The starting design is a helical minibinder of 76 residues, and its target is a hemerythrin-like domain-containing protein from Peptoclostridium.

Target: MLIWKDSYSVGVEAIDKQHKVLFEIGNDIASAMKSDKDDKYDDIMYMLEELIDYTEYHFSFEEEMLEKNGLPLSDKHLEQHRFFIDKLTEKKSDEIDESQGETLNELFGFVTDWIVTHILSTDKEYQAPLNGKGVF

Starting design: QSILEEAEELIEEGQEFIEENEDEGAEELEEALEIFDAAVERIRNADDDDDDEIVFRIMLYKRAARKMLRELRSQQ

A model of the two together, with the target as the first chain:
Amino acid sequence: MLIWKDSYSVGVEAIDKQHKVLFEIGNDIASAMKSDKDDKYDDIMYMLEELIDYTEYHFSFEEEMLEKNGLPLSDKHLEQHRFFIDKLTEKKSDEIDESQGETLNELFGFVTDWIVTHILSTDKEYQAPLNGKGVF
Amino acid sequence: QSILEEAEELIEEGQEFIEENEDEGAEELEEALEIFDAAVERIRNADDDDDDEIVFRIMLYKRAARKMLRELRSQQ
């Protein structure tokens, strides 16, 4: 189970709320992995749709917030957004050649990679600049 | 102001689909997801400064709708 800790905050309430939802999405995937259903096809399809939709929403929100406040969008930040979207889009386009268990493990890995590389690292870089613009 | 009222009506409609929790609903839940997408697009085009919270609520309702769809379709 992924558990939110206050130390994960990036100091911007609207972003923190969205990051917490990603933890919930990850926990939904973990629950599907542990489920003893025989066929998890619909779980996988709706969870992949949700990840793509939520990832696009969240990244657009971050980009717009930085732009509205006159703050630069770093090449690293944009590259991470493109990487995550490309990875999910490729997975949605592939025929499922892998077992459903392998696919769920990959979706969970996507969420944990997002948390480590984006939330805990890159997104923390914009806390002080945004707080300096009065965004909390 | 009318955009906020319209979005609130869409949220309430989606919530009624979810609270009824009835098997009739897979196609209606898919329609609700489309309604929510249209609402987000319309809110963003209106350029309303206060729309971020409404869009976030819509994302939460989309999440609930997908969870219901997973349950309903897995029973088929």
């Amino acid at each position: 189970m992924l558990i939110w800790k206050d130390s994960y905050s990036v100091g911007v309430e609207a972003i923190d709320k969205q990051h917490k939802v990603l933890f919930e999405i990850g926990n939904d995937i973990a629950s599907a992995m542990k489920s003893d259903k025989d066929d998890k096809y619909d779980d996988i399809m709706y969870m992949l749709e949700e990840l793509i939709d939520y990832t696009e929403y969240h990244f657009s929100f971050e980009e717009e917030m930085l732009e509205k406040n006159g703050l630069p969008l770093s090449d690293k930040h944009l590259e991470q957004h493109r990487f995550f979207i490309d990875k999910l889009t490729e997975k949605k386009s592939d025929e499922i050649d892998e077992s459903q268990g392998e696919t769920l493990n990959e979706l969970f890995g996507f969420v944990t990679d997002w948390i480590v590389t984006h939330i805990l690292s890159t997104d923390k870089e914009y806390q002080a600049p945004l707080n300096g613009k009065g965004v909390f | 102001q009318s955009i906020l009222e319209e979005a609130e009506e869409l949220i309430e409609e989606g919530q009624e689909f979810i609270e009824e929790n009835e098997d009739e609903g897979a196609e209606e839940l898919e329609e609700a997801l489309e309604i929510f997408d249209a609402a987000v697009e319309r809110i963003r085009n209106a350029d309303d400064d206060d729309d971020d919270e409404i869009v976030f609520r819509i994302m939460l309702y989309k999440r609930a709708a997908r969870k219901m769809l997973r349950e309903l379709r897995s029973q088929q």

The binder lays its third helix across a helical, largely acidic face of the target. Binder Phe56, Val55 and Met59 meet a patch around target Val21, Tyr54 and Tyr57. Further along, binder Lys62, Arg63, Arg66 and Arg70 pair with carboxylates, and Leu69 and Arg73 rest against target Tyr46. From the second helix, Glu30 hydrogen bonds to that tyrosine and Arg44 pairs with target Glu64.

All structures and binding changes here are computed, not measured. Each mutant is compared with the template, the best design so far. Edited residues are always the binder's, and the partners they touch are the target's.

## Mutant 1

The edits are arginine 44 to methionine and arginine 63 to leucine. Arg44 pairs with Glu64, and Arg63 with Glu24, Asp28 and Glu50. Incorporating them is predicted to reduce affinity. Leu63 fits against Ile25, Glu50 and Tyr54, while Met44 only grazes Glu64. Nonpolar contact apparently does not repay the lost salt bridges, and the template stays.

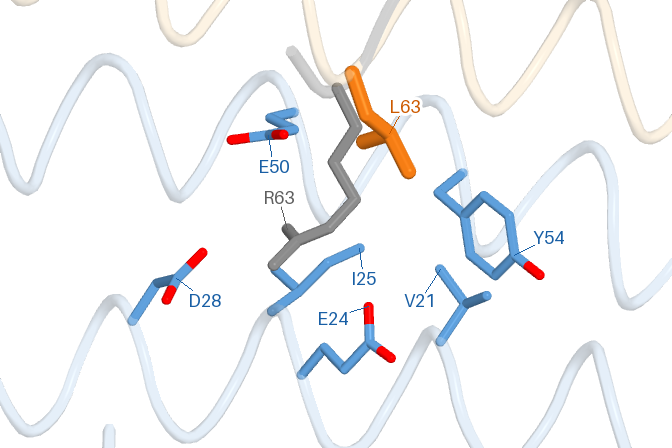
Arginine 63 to leucine near Glu24, Ile25, Asp28 and Glu50, with the old side chain gray, the new one orange and target residues blue. Each close-up shows one of several predicted models, with close polar atoms joined by dashes; the text counts only contacts that most of the models share.

## Mutant 2

Glutamate 53 goes to aspartate, methionine 59 to glutamine, leucine 60 to methionine and serine 74 to proline. Glu53 pairs with Lys17, Met59 lies against Asp53, Tyr54 and Tyr57, and the other two sit at the margins. The set weakens predicted binding. The Lys17 bridge survives and Met60 reaches Val21, but Gln59 loses Asp53. A polar amide among tyrosines, or a helix-disrupting proline, could be responsible.

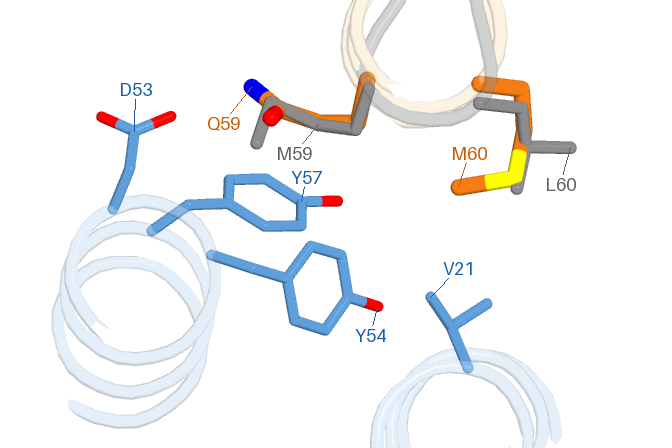
Methionine 59 to glutamine and leucine 60 to methionine, with target Val21, Asp53, Tyr54 and Tyr57.

## Mutant 3

Arginine 66 becomes leucine and leucine 69 becomes lysine. Both originals touch Tyr46, and Arg66 also meets Glu50 and bridges to Asp53. This mutant's modelled engagement with the target likely fades. Lys69 keeps Tyr46 but finds no salt bridge, and Leu66 retains only Glu50. A greasy side chain probably suits these acidic surroundings poorly.

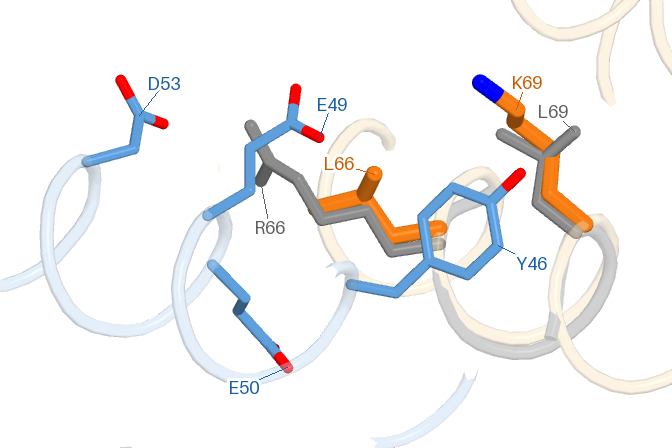
Arginine 66 to leucine and leucine 69 to lysine, beside target Tyr46, Glu49, Glu50 and Asp53.

## Mutant 4

Here we take aspartate 52 to glutamate, glutamate 53 to arginine, valine 55 to alanine and arginine 63 to phenylalanine. The originals contact Phe61, Lys17, Tyr57 and the acidic cluster around Glu24, respectively. What these edits produce, in the prediction, is far weaker binding. No reliable placement emerges. Plausibly, Arg53 repels Lys17 while Phe63 leaves the acids without a partner.

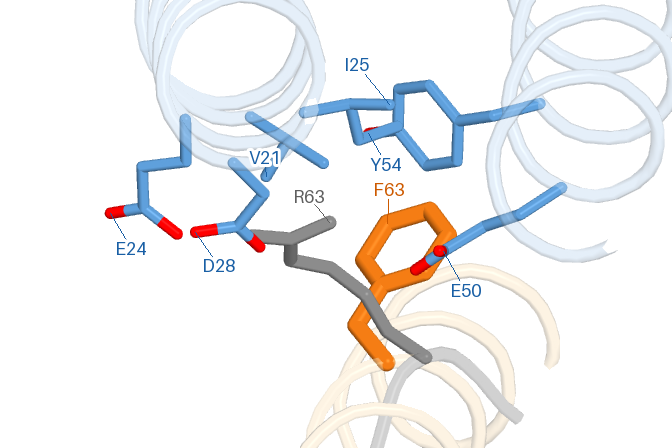
Arginine 63 to phenylalanine among target Glu24, Ile25, Asp28 and Glu50.

## Mutant 5

The edits are phenylalanine 56 to tyrosine, methionine 59 to glutamate, lysine 62 to leucine and leucine 69 to glutamine. Phe56 nestles against Lys17, Gln18 and Val21, Met59 against Tyr54 and Tyr57, and Leu69 against Tyr46, while Lys62 pairs with Asp53. It seems from the model that this mutant binds much less strongly than the template. Its position is unresolved, but trading a positive charge for a negative one near target Asp53 is a likely cost.

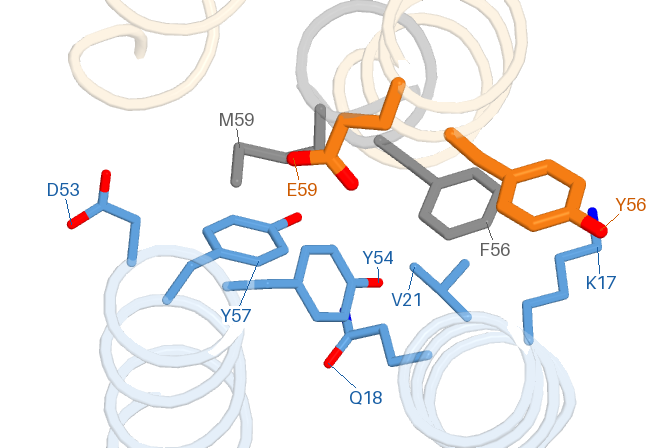
Phenylalanine 56 to tyrosine and methionine 59 to glutamate, near target Val21, Asp53, Tyr54 and Tyr57.

## Mutant 6

Arginine 44 goes to valine, arginine 63 to aspartate, arginine 66 to serine and lysine 67 to arginine. The arginines all form salt bridges, whereas Lys67 just brushes Asp28. Incorporating these edits is expected to reduce affinity sharply. The model cannot settle on a complex, probably because so much positive charge is gone and Asp63 would face other acids.

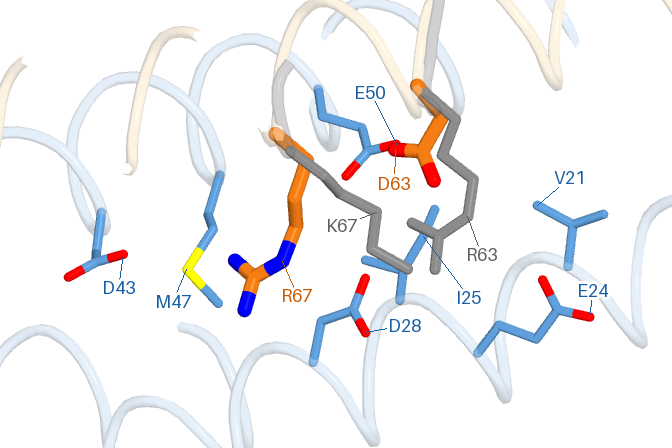
Arginine 63 to aspartate and lysine 67 to arginine, overlaid on the template's pose near target Glu24, Asp28 and Glu50.

## Mutant 7

Arginine 66 becomes glutamine and leucine 69 becomes arginine. Both originals lean on Tyr46, and Arg66 bridges to Asp53. The pair has essentially no effect on predicted binding, so the template stays. Gln66 keeps only Glu50, but Arg69 holds Tyr46 and pairs with Glu49. Binder Arg70 also gains bridges to Asp28 and Glu50. These gains may offset the losses.

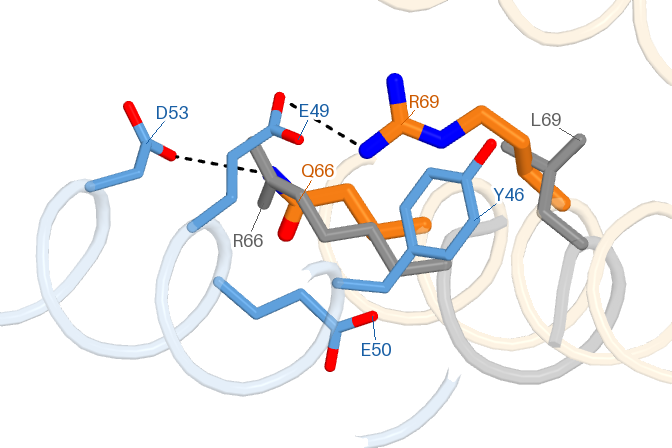
Arginine 66 to glutamine and leucine 69 to arginine, with target Tyr46, Glu49, Glu50 and Asp53.

## Mutant 8

We change phenylalanine 56 to aspartate and serine 74 to histidine. Phe56 covers Lys17, Gln18 and Val21, and Ser74 skims Lys37 and Asp42. The mutant's computed engagement likely fades a great deal. Asp56 pairs with Lys17 and hydrogen bonds to Tyr57, and His74 bonds to Asp43, but binder Glu53 loses Lys17. New polar contacts appear to be poor substitutes for a buried ring.

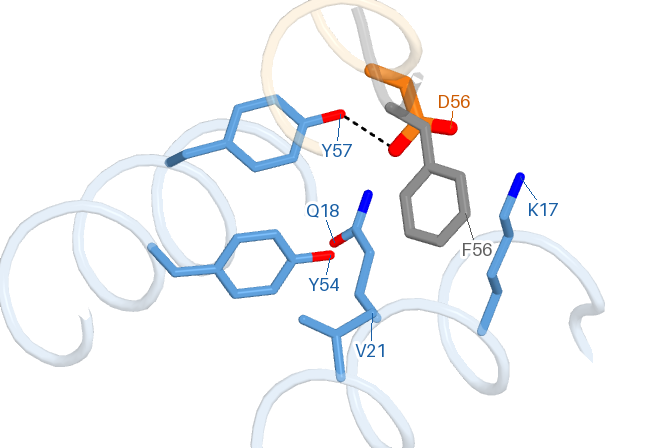
Phenylalanine 56 to aspartate beside target Lys17, Gln18, Val21 and Tyr57.

## Mutant 9

The edits are leucine 69 to isoleucine, arginine 70 to asparagine, arginine 73 to glutamine and serine 74 to alanine. The first three touch Tyr46, Arg70 also meets Asp43 and Met47, Arg73 meets Asp42, and Ser74 is peripheral. What they produce is weaker predicted binding. Ile69 and Asn70 keep Tyr46, but the Asp43 bridge disappears and Gln73 hardly reaches the target. Short neutral side chains seem to loosen this end of the helix.

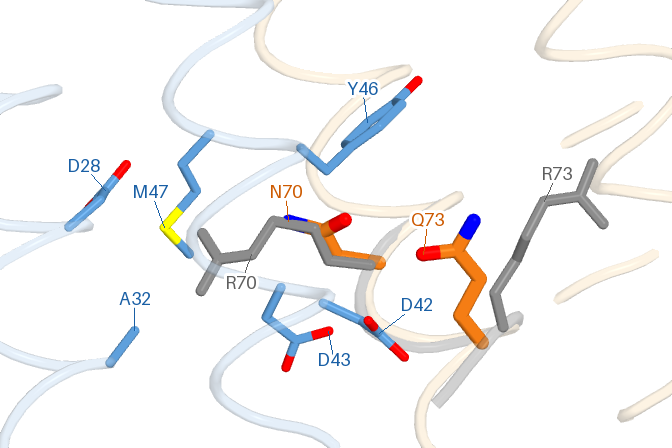
Arginine 70 to asparagine and arginine 73 to glutamine, near target Asp42, Asp43, Tyr46 and Met47.

## Mutant 10

Glutamate 53 goes to isoleucine, lysine 62 to arginine, arginine 63 to leucine and arginine 70 to serine. The originals form salt bridges to Lys17, Asp53, the Glu24 cluster and Asp43, respectively. The mutant seems, by prediction, to bind far less strongly than the template. No dependable pose is found. Only position 62 stays charged, so the binder presumably loses anchors all along the helix.

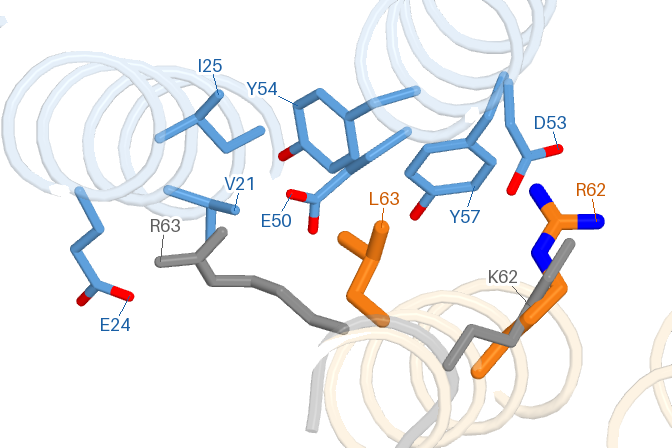
Arginine 63 to leucine and lysine 62 to arginine, overlaid on the template's pose near target Glu24, Glu50 and Asp53.

## Mutant 11

The edits are phenylalanine 56 to asparagine and arginine 63 to asparagine. Phe56 sits against Lys17, Gln18 and Val21, and Arg63 among Glu24, Asp28 and Glu50. Incorporating both is predicted to reduce affinity greatly. The binder's placement becomes uncertain. A small neutral amide can probably replace neither the ring's bulk nor the arginine's reach and charge.

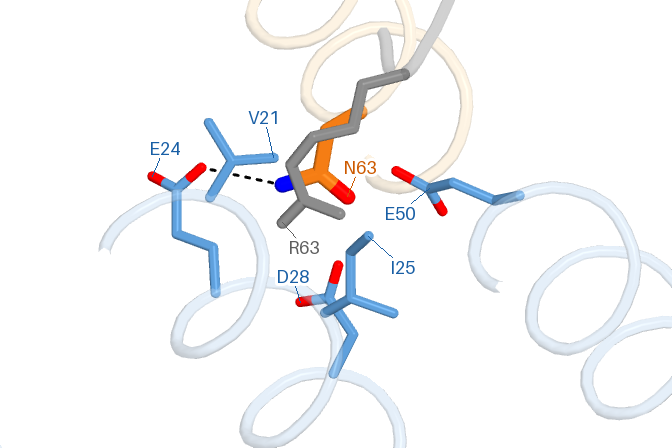
Arginine 63 to asparagine, with target Glu24, Asp28 and Glu50.

## Mutant 12

Leucine 69 becomes arginine and arginine 73 becomes lysine. Both originals touch Tyr46, and Arg73 also hydrogen bonds to it and contacts Asp42. The pair leaves modelled binding about the same and is not kept. Arg69 and binder Arg66 both pair with Glu49, while Lys73 keeps its packing without the hydrogen bond. Binder Arg44 loses Glu64, so gains and losses may cancel.

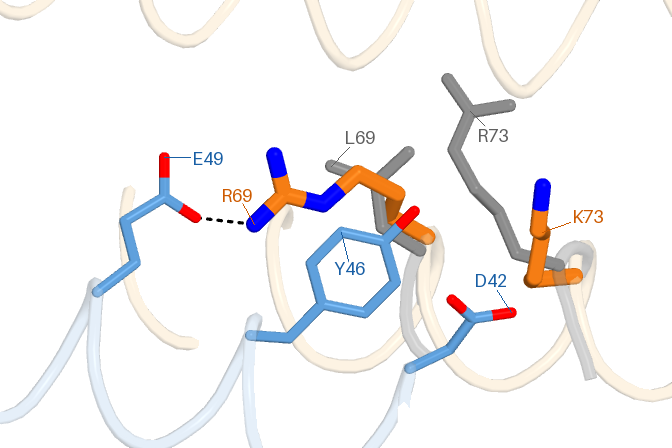
Arginine 73 to lysine and leucine 69 to arginine, beside target Asp42, Tyr46 and Glu49.

## Mutant 13

We take aspartate 52 to glutamine, leucine 60 to lysine, arginine 66 to methionine and leucine 69 to glutamate. Asp52 touches Phe61, Leu60 grazes Val21, Arg66 bridges to Asp53 and Leu69 rests on Tyr46. Predicted engagement likely fades steeply. There is no trustworthy pose, but Glu69 would lie near target Glu49 just as Arg66's charge is removed, suggesting repulsion.

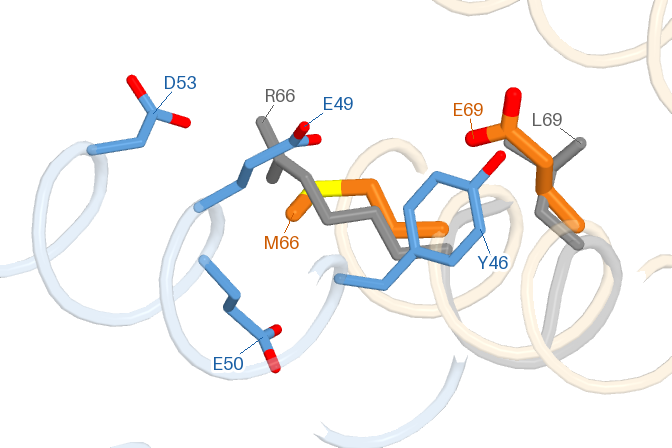
Arginine 66 to methionine and leucine 69 to glutamate, overlaid on the template's pose near target Tyr46, Glu49 and Asp53.

## Mutant 14

The edits are valine 55 to phenylalanine and phenylalanine 56 to histidine. Val55 abuts Tyr57, and Phe56 lies against Lys17, Gln18 and Val21. What they produce in the model is much weaker binding. The binder finds no clear seat. Phe55 may crowd Tyr57, and histidine is smaller and more polar than the ring it replaces.

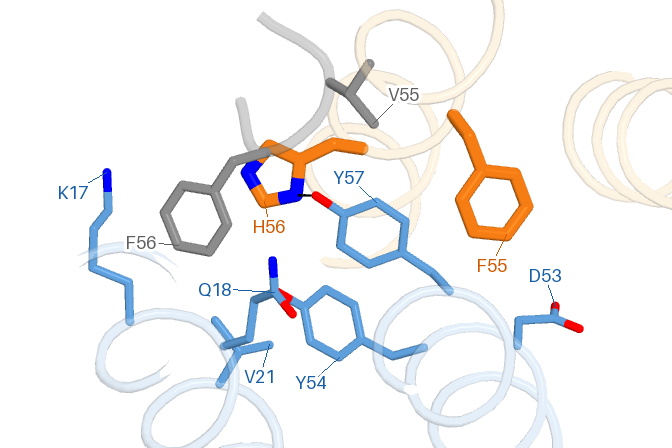
Phenylalanine 56 to histidine and valine 55 to phenylalanine, near target Lys17, Gln18, Val21 and Tyr57.

## Mutant 15

Aspartate 52 goes to glutamate and arginine 66 to methionine. Asp52 contacts Phe61, and Arg66 contacts Tyr46, Glu50 and Asp53. It seems this mutant binds less strongly than the template in the prediction. Glu52 keeps Phe61, and Met66 lies against Tyr46 and Glu49. The missing bridge to Asp53 is a plausible cause, and binder Arg44 also loses Glu64.

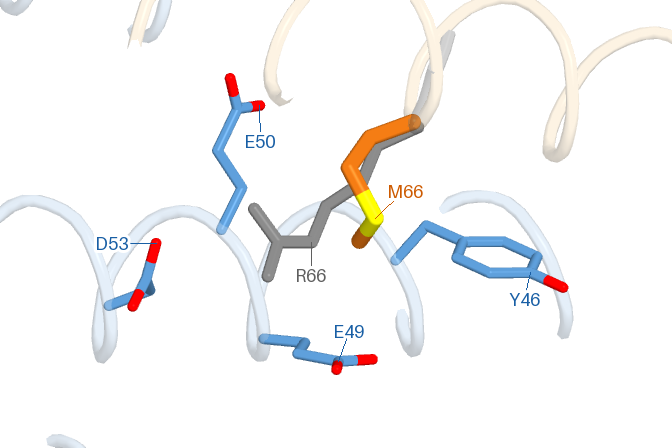
Arginine 66 to methionine among target Tyr46, Glu49, Glu50 and Asp53.

## Mutant 16

The edits are glutamine 1 to serine, methionine 59 to tyrosine, lysine 67 to leucine and arginine 73 to lysine. Gln1 makes no lasting contact, Met59 meets Asp53, Tyr54 and Tyr57, Lys67 brushes Asp28, and Arg73 touches Asp42 and Tyr46. Incorporating them is predicted to boost affinity, and this mutant becomes the template.

Tyr59 keeps the methionine's partners, Ser1 and Leu67 add no contacts, and Lys73 retains only Asp42. An aromatic ring may fit the target's tyrosines better, and leucine may steady the helix, but no edit is tested alone.

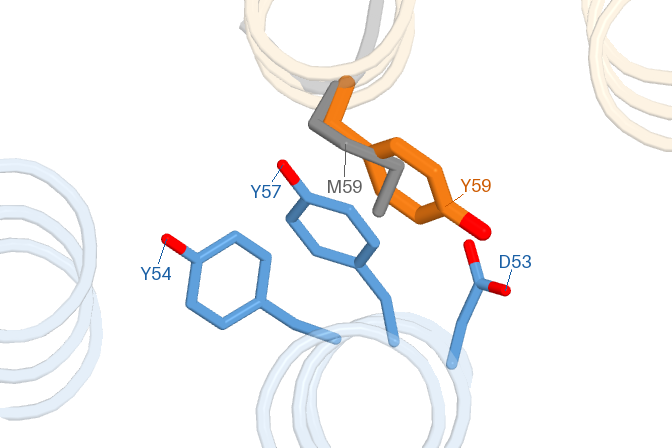
Methionine 59 to tyrosine beside target Asp53, Tyr54 and Tyr57.

## Mutant 17

Glutamate 6 becomes glutamine and glutamate 16 becomes arginine. Both sit in the first helix, without steady target contact. The pair improves predicted binding and joins the earlier edits in a new template. Neither new residue engages the target, so contacts do not explain the gain. A less negative binder may approach this acidic face more easily, or its fold may be steadier.

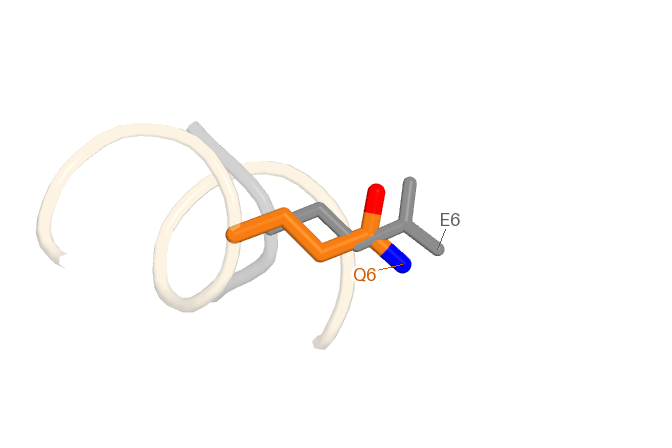
Glutamate 6 to glutamine, with no target residue close enough to draw.

## Mutant 18

The edits are methionine 68 to alanine and leucine 69 to arginine. Met68 has no regular target partner, and Leu69 rests on Tyr46. The mutant's modelled engagement likely fades, so the template stays. Arg69 again keeps Tyr46 and pairs with Glu49, but binder Glu30 and Arg44 lose their partners. Mutant 12 tolerates those same losses, so Ala68 may be weakening the binder's own packing, though the template also differs.

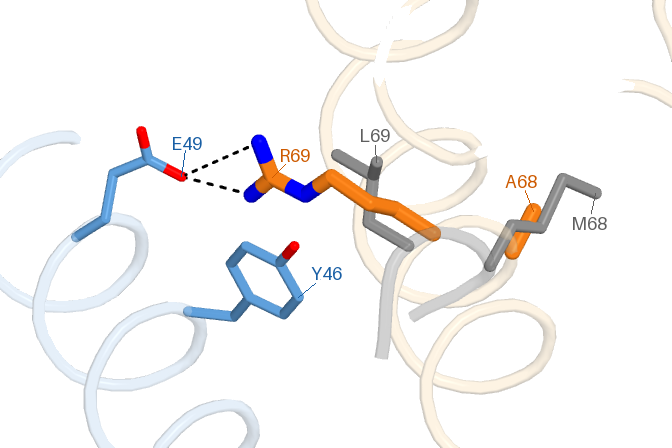
Leucine 69 to arginine and methionine 68 to alanine, near target Tyr46 and Glu49.

## What the target asks of a binder

The best design is mutant 17, which differs from the start by Ser1, Gln6, Arg16, Tyr59, Leu67 and Lys73.

Final design: SSILEQAEELIEEGQRFIEENEDEGAEELEEALEIFDAAVERIRNADDDDDDEIVFRIYLYKRAARLMLRELKSQQ

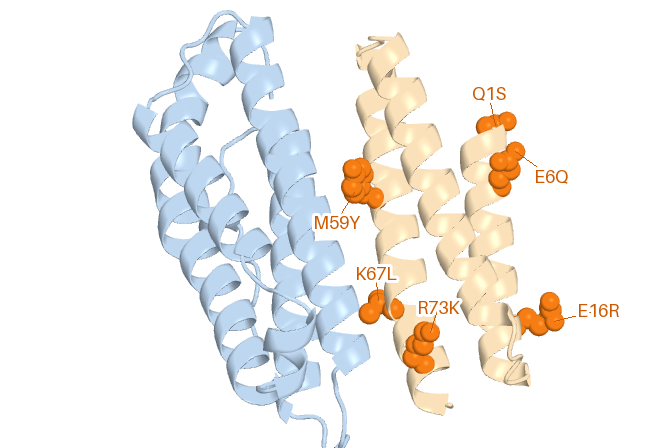
The final complex, with the target pale blue, the binder pale orange and side chains that differ from the start as orange spheres.

The predictions favor a helix with nonpolar packing at one end and long, positive side chains along the rest. Binder Phe56 covers target Lys17, Gln18 and Val21, and every mutant replacing it fares far worse, though always with other edits. Binder Val55 and Tyr59 meet target Tyr57, with Glu53 pairing with Lys17 nearby.

On the acidic stretch, the predictions favor binder Arg63 facing Glu24 and Glu50, Lys62 and Arg66 facing Asp53, and Arg70 facing Asp43. Every mutant lacking Arg63 does worse, whereas losing Arg66 is tolerated in the one case where glutamine replaces it alongside Arg69. Position 69 needs to cover target Tyr46, and arginine there shows no advantage over leucine. Lysine serves at 73, and less negative charge away from the interface may help.

What the predictions discourage is a polar replacement for Phe56, new acids facing the target's carboxylates, and short or greasy side chains in place of the central arginines.